A minibinder against an LTXXQ motif family protein

The starting design was an 89-residue minibinder of two helices, set against an LTXXQ motif family protein from the Bacteroidota/Chlorobiota group (the target sequence may be one domain of it). All structures and outcomes here were computed rather than measured, and real binding may differ.

Target sequence: MTTTIAIRTLVLAGIIAFGAAEMSAQQPVESRVRRVPVSQQHLQPTSVAPIAASAKSELKLTAQQSTKIAAMSNQVAALQAERTKLWSEYKAITARPDYSDDIAFAEAAPRMKRIVEINEQLAPIVARHKTEIATVLNPTQLSRVNTLAASAN

Starting design: SVAEIEAEIEALIDNTNDARAEIFTKMFAVEDAIKAVKASDLSEEEKEEIIDQLEEAMKALVKQFRKVNKNYIRDLKELRKELKEAKAQ

Predicted structure:
């Protein structure tokens, strides 16, 4: 029986994964905007099923394709929409003229926490959708859906 | 040019929001780890040792968060000054 050992291993792996030693000893003094903007990384994982469902007519989905895409869309659409709204509110809070560390922790942090929770809920569903959508849509339909998804914020 | 400075301001805002979000995500994970340790069947001595390490990690994350905000305020002020000067030409 290794339940206690398994818990200790899981917790230690969590500490290592967060880079606790790095954060406590070696904070970079690098002053900021070195990366290309990665606007949408906090809106991942994302399934394109809702976009495919809304573009049913343009994609010329068959009845069978439409049924499968709608079912997939129903699994994610509400969570993905809530996440988008939360990210927009988060950005609005950080753009306030009176923005401060206190406002960040009181108002921005709860919204980011919900986004993280949504991302955890979506992860297994979106992973399955990535495989499943490719078996439902033909390559032309899939390419078009991905183009539509790229043009969405 | 005005357009170039405006693009730099937008990039600064986006990159800083990404950096803040990454730090928050790490803070939430540390909070969850503390809860998991407290709920575990580890000894009280083992819990205290692990929680002390997690609290030190949290302090470092708060310090990093404050530095991100300090740098943002400085850089944004500088870019807005450049923008005002560019518009006056």
């Amino acid at each position: 029986m290794t339940t206690t050992i398994a818990i200790r291993t899981l917790v230690l792996a969590g500490i290592i994964a967060f880079g606790a030693a790095e954060m406590s000893a070696q904070q970079p003094v690098e002053s900021r905007v070195r990366r290309v903007p990665v606007s949408q990384q906090h809106l991942q994982p994302t399934s394109v099923a809702p976009i495919a469902a809304s573009a049913k007519s343009e994609l010329k989905l068959t009845a069978q394709q439409s049924t499968k895409i709608a079912a997939m869309s129903n699994q994610v659409a509400a969570l993905q929409a809530e996440r988008t709204k939360l990210w927009s509110e988060y950005k609005a809070i950080t753009a306030r003229p009176d923005y401060s560390d206190d406002i960040a922790f009181a108002e921005a942090a709860p919204r980011m926490k919900r986004i993280v929770e949504i991302n955890e809920q979506l992860a297994p569903i979106v992973a399955r959708h990535k495989t499943e959508i490719a078996t439902v849509l033909n390559p032309t339909q899939l390419s078009r859906v991905n183009t539509l998804a790229a043009s969405a914020n | 040019s005005v357009a170039e400075i405006e693009a730099e301001i937008e990039a600064l805002i986006d990159n800083t929001n990404d950096a803040r979000a990454e730090i928050f995500t790490k803070m939430f994970a540390v909070e969850d780890a503390i809860k998991a340790v407290k709920a575990s069947d580890l000894s009280e001595e083992e819990k205290e040792e692990i929680i002390d390490q997690l609290e030190e990690a949290m302090k470092a994350l708060v310090k990093q968060f404050r530095k991100v905000n300090k740098n943002y305020i400085r850089d944004l002020k500088e870019l807005r000054k450049e923008l005002k000067e560019a518009k006056a030409q």

Helix 1 of the binder made most of the contacts. Its N17 and R20 lay against the target around Y90 and T94, while its F24, M27 and F28 covered a largely nonpolar stretch running from target F105 to V116. From helix 2, F65 rested on target A104 and F105, and R66 and N69 made polar contacts with target D101. Each mutant was built from and compared with the parent, meaning the best design up to that point. All swaps refer to binder residues.

Mutant 1. Q64E changed a helix 2 glutamine that had no stable contact with the target. The predicted effect on binding was neutral, and the parent was kept. E64 only grazed target S24. Elsewhere, binder E78 gained a salt bridge to target R32, and binder N17 lost a backbone hydrogen bond to target Y90. Position 64 probably lay too far out for the added charge to matter.

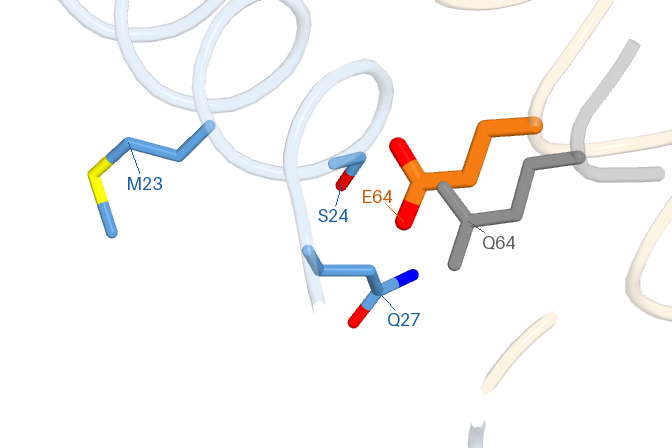
Q64E near target M23, S24 and Q27, with the old side chain in gray, the new one in orange and target residues in blue. These views use one predicted model apiece and draw its polar contacts as dashes; the text follows the consensus of the predictions, so the two can differ.

Mutant 2. F24N+F28M+F65L replaced three phenylalanines. F24 had lain against target Y90, F105, A108, A109 and M112, F28 against target A109, M112, K113 and V116, and F65 against target A104 and F105. The swaps were predicted to hinder binding greatly, and were dropped. The mutant had no reliable placement on the target. Removing three rings at once probably cost too much nonpolar surface, though no one swap could be blamed.

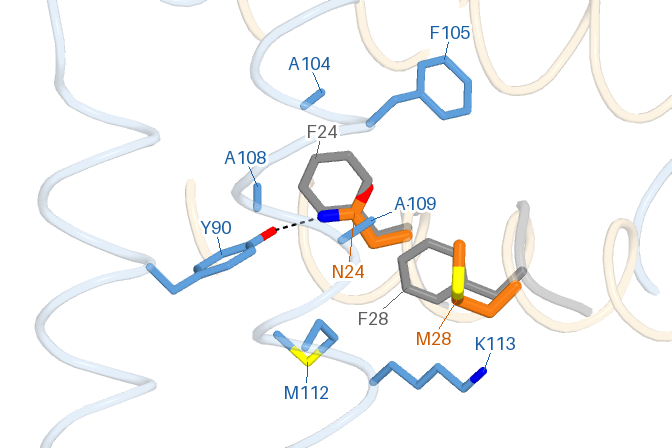
F24N and F28M with target Y90, A104, F105, A108, A109, M112 and K113.

Mutant 3. E22W+F28W+Q53L altered a hydrogen-bond partner of target Q41 (E22), the ring beside target M112 and K113 (F28), and a residue that brushed target I15 (Q53). The modelled interface was worse than the parent's, so the parent stayed. The binding position was too uncertain for contacts to be read. Either tryptophan may have been too bulky, and the lost hydrogen bond may have added to the cost.

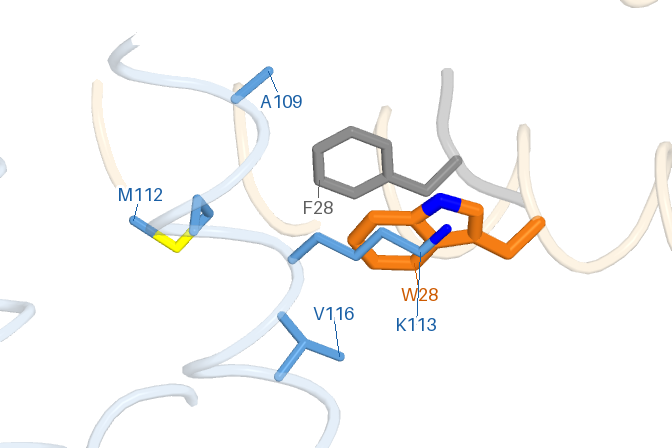
F28W with target A109, M112, K113 and V116.

Mutant 4. E31I+D75N removed two acidic side chains. E31 had formed a salt bridge with target K113, and D75 had lightly touched target S31 and R32. The pair was predicted to be detrimental to binding and was not kept. No dependable complex emerged. Isoleucine cannot pair with a lysine's charge, which offered one possible explanation, but E31I was not tested alone.

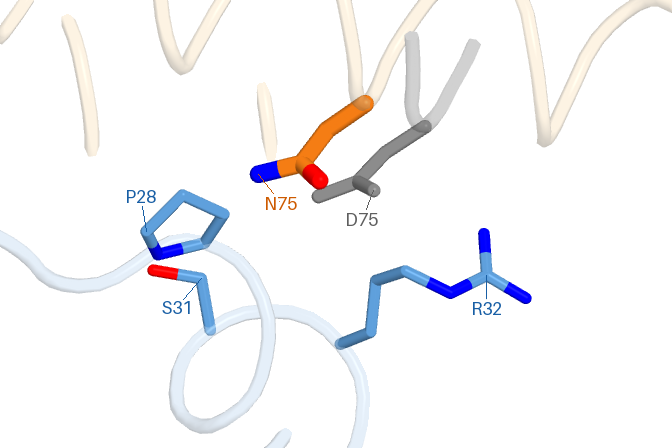
D75N with target P28, S31 and R32.

Mutant 5. N15Y+K63N changed N15, which had skimmed target V33, R35 and V38, and K63, which had no lasting contact. The prediction placed the mutant about level with the parent, which was retained. Y15 just reached target V29, and N63 stayed clear. Binder R20 lost its contacts with target Y99, and binder N69 its hydrogen bond to target D101, at little apparent cost. Both swapped positions seemed peripheral.

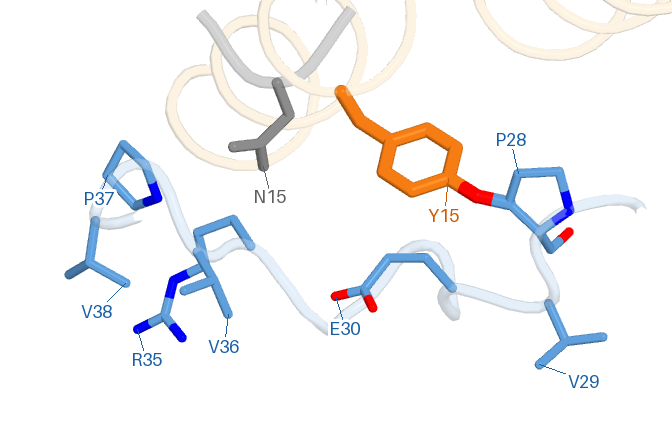
N15Y with target P28, V29, E30 and R35 to V38.

Mutant 6. F24H replaced the helix 1 ring that lay among target Y90, F105, A108, A109 and M112. Of the two designs, the mutant was the better predicted binder, and it became the parent. H24 leaned only on target A109 and M112, and the binder shifted. On helix 2, I73 now met target Y99, and R80 hydrogen-bonded to the backbone of target A95. Binder N17 lost its backbone bond to target Y90, M27 its contact with target F105, and R66 its salt bridge to target D101. The smaller, more polar ring may have let the helices settle more favorably, despite touching less of the target itself.

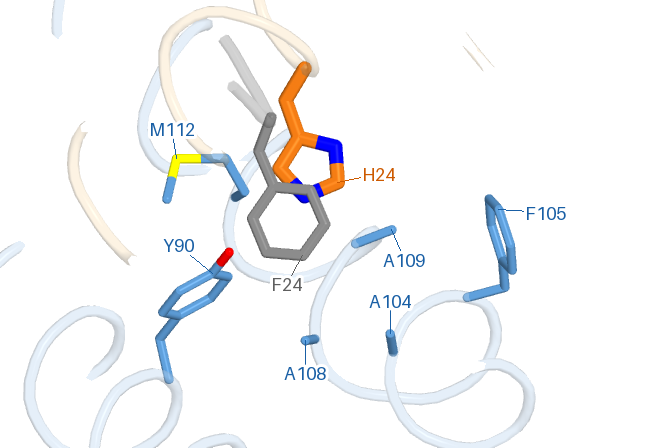
F24H with target Y90, A104, F105, A108, A109 and M112.

Mutant 7. I13L+N17M+A29M changed three helix 1 positions. I13 had grazed target A95, N17 had rested on target W87 and Y90 and hydrogen-bonded to target T94, and A29 had no regular partner. The computed verdict on binding was strongly unfavorable, and the swaps were discarded. The mutant could not be placed with confidence. Methionine could not have replaced the amide's hydrogen bond at position 17, but the other swaps might equally have been responsible.

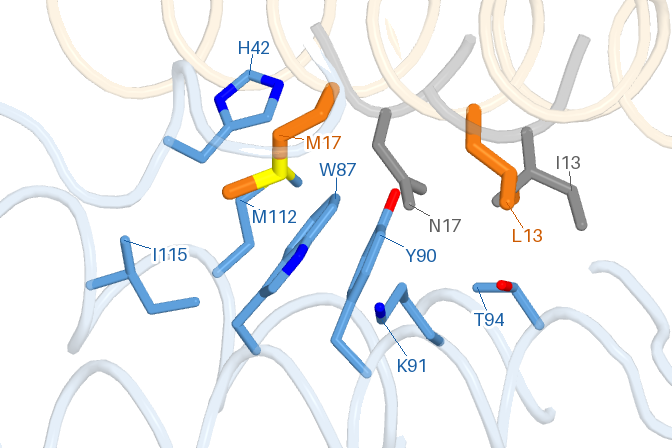
N17M and I13L with target H42, W87, Y90, K91, T94, M112 and I115.

Mutant 8. D18E+H24F lengthened an aspartate that brushed target S39, and restored phenylalanine where H24 had touched target A109 and M112. The combination was expected to weaken binding, so the parent stood. E18 hydrogen-bonded to target H42 and lay against target W87, while F24 spread over target Y90, A104, F105, A108, A109 and M112. The binder shifted and regained some starting contacts, but its N69 lost a hydrogen bond to target Y99, and its Y72 came away from target T94. In line with mutant 6, the larger ring may have traded helix 2 contacts for local packing.

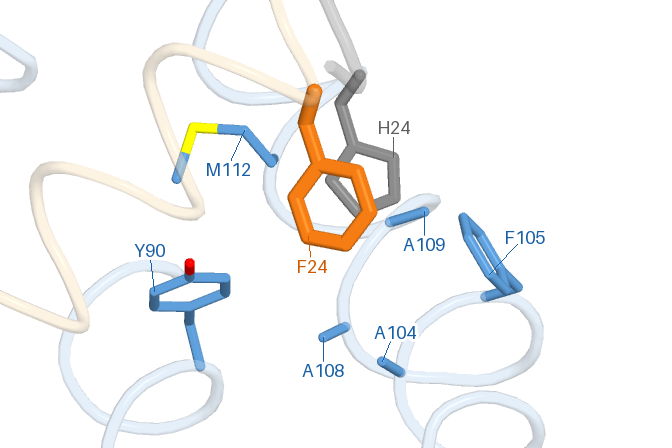
H24F with target Y90, A104, F105, A108, A109 and M112.

Mutant 9. T25S removed a methyl group from a helix 1 residue in faint contact with target V116. The predicted interface fell short of the parent's, and T25 stayed. S25 touched V116 just as faintly, so the contacts did not explain the result. The methyl may have helped shield this nonpolar edge.

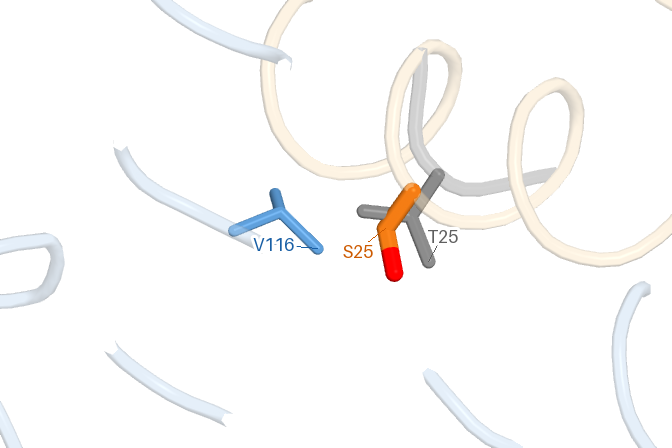
T25S with target V116.

Mutant 10. A29V enlarged a helix 1 alanine that made no consistent contact with the target. It was predicted to be highly detrimental to binding and was rejected. No trustworthy arrangement of the two chains was found, and the parent's contacts gave no reason. Valine is larger and less suited to helices than alanine, so it may have disturbed the binder's own structure. Crowding would also fit mutant 7, which carried methionine here.

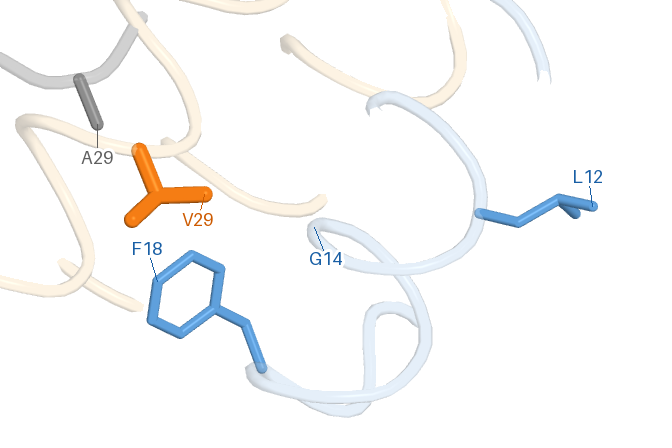
A29V with target L12, G14 and F18.

Mutant 11. D18E+N71E put glutamate in place of D18, which lightly touched target S39, and N71, which had no settled contact. The prediction ranked the mutant above the parent, and both swaps were carried forward. E18 lay against target Q40, while E71 remained unengaged. The binder moved, its D14 forming a salt bridge with target K91 and its R20 losing a hydrogen bond to target Y99. The new charge pair may have helped, though neither swap could be credited alone. The result also suggested that H24F had been the likelier liability in mutant 8.

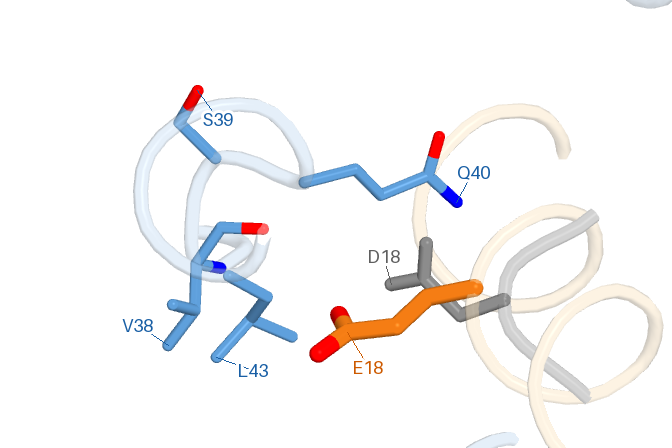
D18E with target V38, S39, Q40 and L43.

Mutant 12. A57K+V68A+N69D changed three helix 2 residues. A57 had skimmed target F18, V68 had no stable partner, and N69 had rested on target Y99 and hydrogen-bonded to both it and target D101. The parent was by far the better predicted binder and was kept. K57 formed a salt bridge with target E22, and A68 made no steady contact. D69 held on to target Y99 but put a negative charge next to target D101. The binder shifted, and its R20 left target T94. Repulsion between the two aspartates was a plausible cause, though not an isolated one.

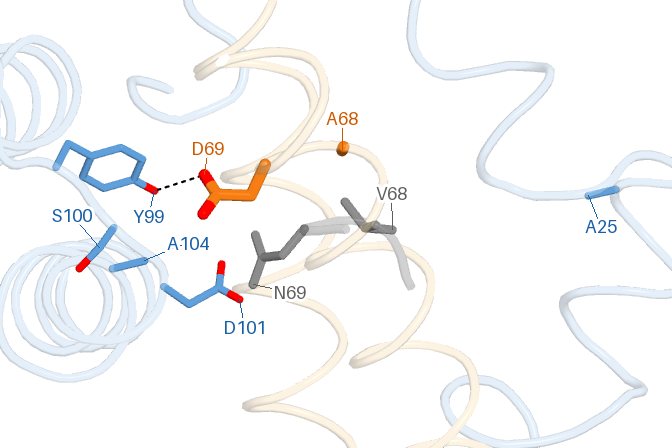
N69D and V68A with target A25, Y99, S100, D101 and A104.

Mutant 13. E18H+F28R+L54F replaced E18, which lay on target Q40, F28, which covered target M112, K113 and V116, and L54, which had no lasting contact. The modelled effect on binding was very unfavorable, and the parent remained. The mutant's position on the target was unresolved. Arginine at 28 would have brought a positive charge onto a nonpolar patch beside target K113, which may account for part of the loss.

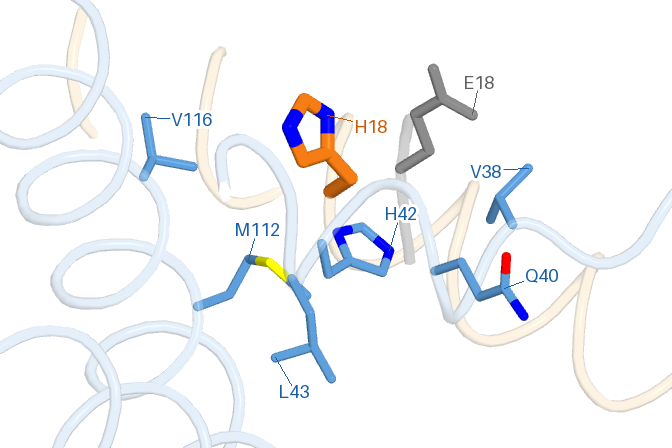
E18H with target V38, Q40, H42, L43, M112 and V116.

Mutant 14. N17Q+E18P+L42R changed two neighbors on helix 1 and a loop residue. N17 had touched target Y90 and hydrogen-bonded to target T94, E18 had lain on target Q40, and L42 on target I7. The swaps were predicted to help binding, and the mutant became the parent. Q17 hydrogen-bonded to the backbone of target W87 and lay along target W87, Y90 and K91. P18 rested on target V38, and R42 had no steady contact. As the binder shifted, its A21 gained a contact with target H42 and a backbone hydrogen bond to target Y90, while its F28 exchanged target V116 for A109. Glutamine's longer reach and proline's compact nonpolar ring may have suited this region, although their separate effects were unknown.

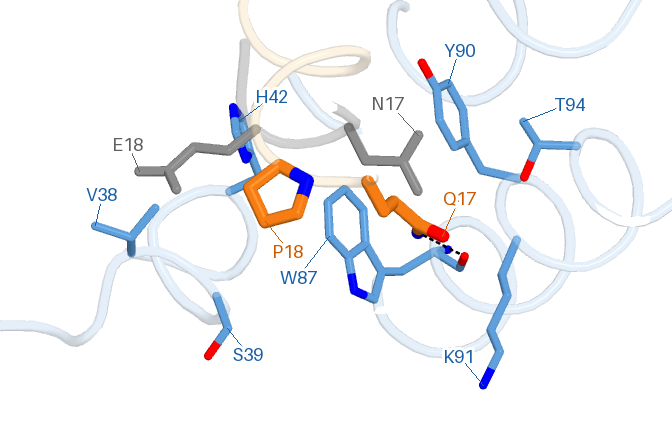
N17Q and E18P with target V38, S39, H42, W87, Y90, K91 and T94.

Mutant 15. E22P+H24F replaced two hydrogen-bonding residues. E22 had bonded to target H42, and H24 now bonded to target Y90 while packing against it and target A108, A109 and M112. The computed interface was poorer than the parent's, and neither swap was kept. P22 merely brushed target M23, and F24 lay on target Y90, F105, A109 and M112. The binder moved, its E10 and Q17 losing contact with target K91, and Q17 also its bond to target W87. Neither new side chain could make the old hydrogen bonds, and a second proline may have strained helix 1.

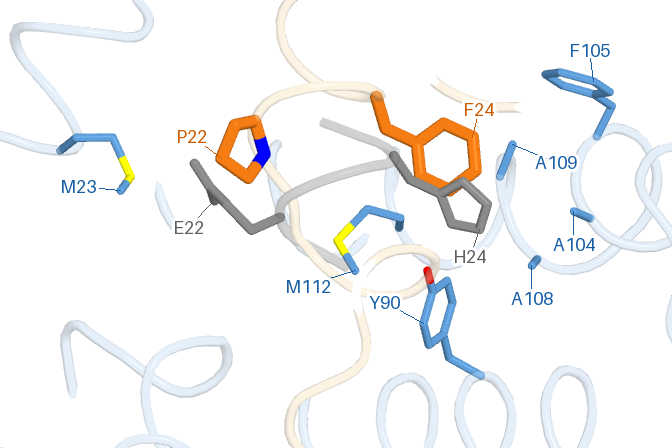
H24F and E22P with target M23, Y90, A104, F105, A108, A109 and M112.

Mutant 16. I13D+A29L+Y72L changed I13, which lay against target K91, A29, which had no regular partner, and Y72, which rested on target T94 and Y99 and hydrogen-bonded to the T94 backbone. The set was predicted to be severely detrimental to binding and was dropped. No reliable complex was obtained. Leucine lacks tyrosine's ring and hydroxyl, and enlarging position 29 had been enough for a large predicted loss in mutant 10, so several causes were possible.

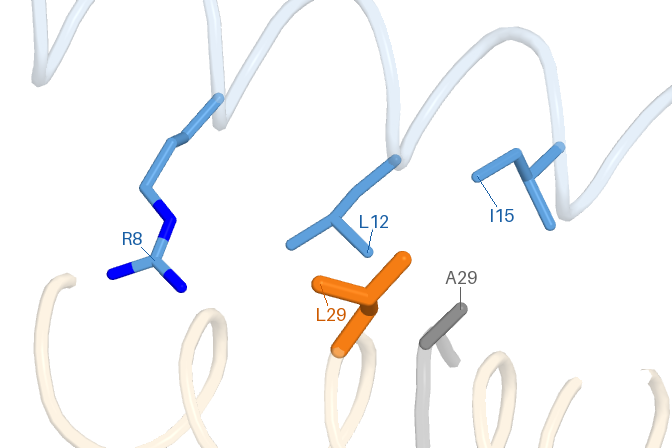
A29L with target R8, L12 and I15.

The best design overall was mutant 14, which differed from the start by N17Q+D18P+F24H+L42R+N71E. It was predicted to bind far better than the starting design, and its interface was modelled with confidence.

Final design: SVAEIEAEIEALIDNTQPARAEIHTKMFAVEDAIKAVKASDRSEEEKEEIIDQLEEAMKALVKQFRKVNKEYIRDLKELRKELKEAKAQ

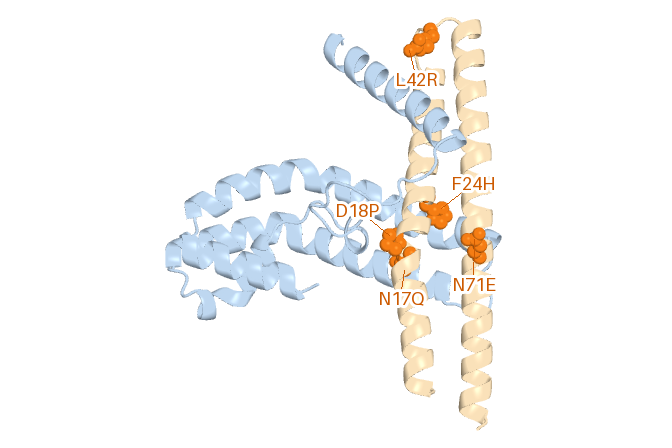
The whole final complex, with the target in pale blue, the binder in pale orange and the side chains that differ from the start as orange spheres.

For this target, the predictions favored a binder whose first helix combined nonpolar packing with well-placed polar groups. The clearest preference was at binder position 24, between target Y90 and M112, where histidine did better than phenylalanine. The best design also had a long amide at 17 reaching target W87, proline at 18 on target V38, and acidic E10 and D14 flanking I13 at target K91, though none of these was tested alone. Its R20, A21 and E22 lined target T94, Y90 and H42. Threonine was preferred to serine at 25, and nonpolar M27, F28 and F65 covered the target from A104 to K113. On helix 2, R66 and a neutral N69 engaged target D101, while Y72, I73 and R80 held the target around T94, A95 and Y99.

The predictions argued against enlarging binder A29, even though it made no steady contact. With less certainty, since these swaps came in groups, they also disfavored replacing F28, placing an acid at 69 beside target D101, removing the acid at 31, and giving up the hydrogen-bonding side chains at 17, 22 and 72. Extra contacts at a single position did not by themselves improve predicted binding, which seemed to depend on how both helices sat on the target.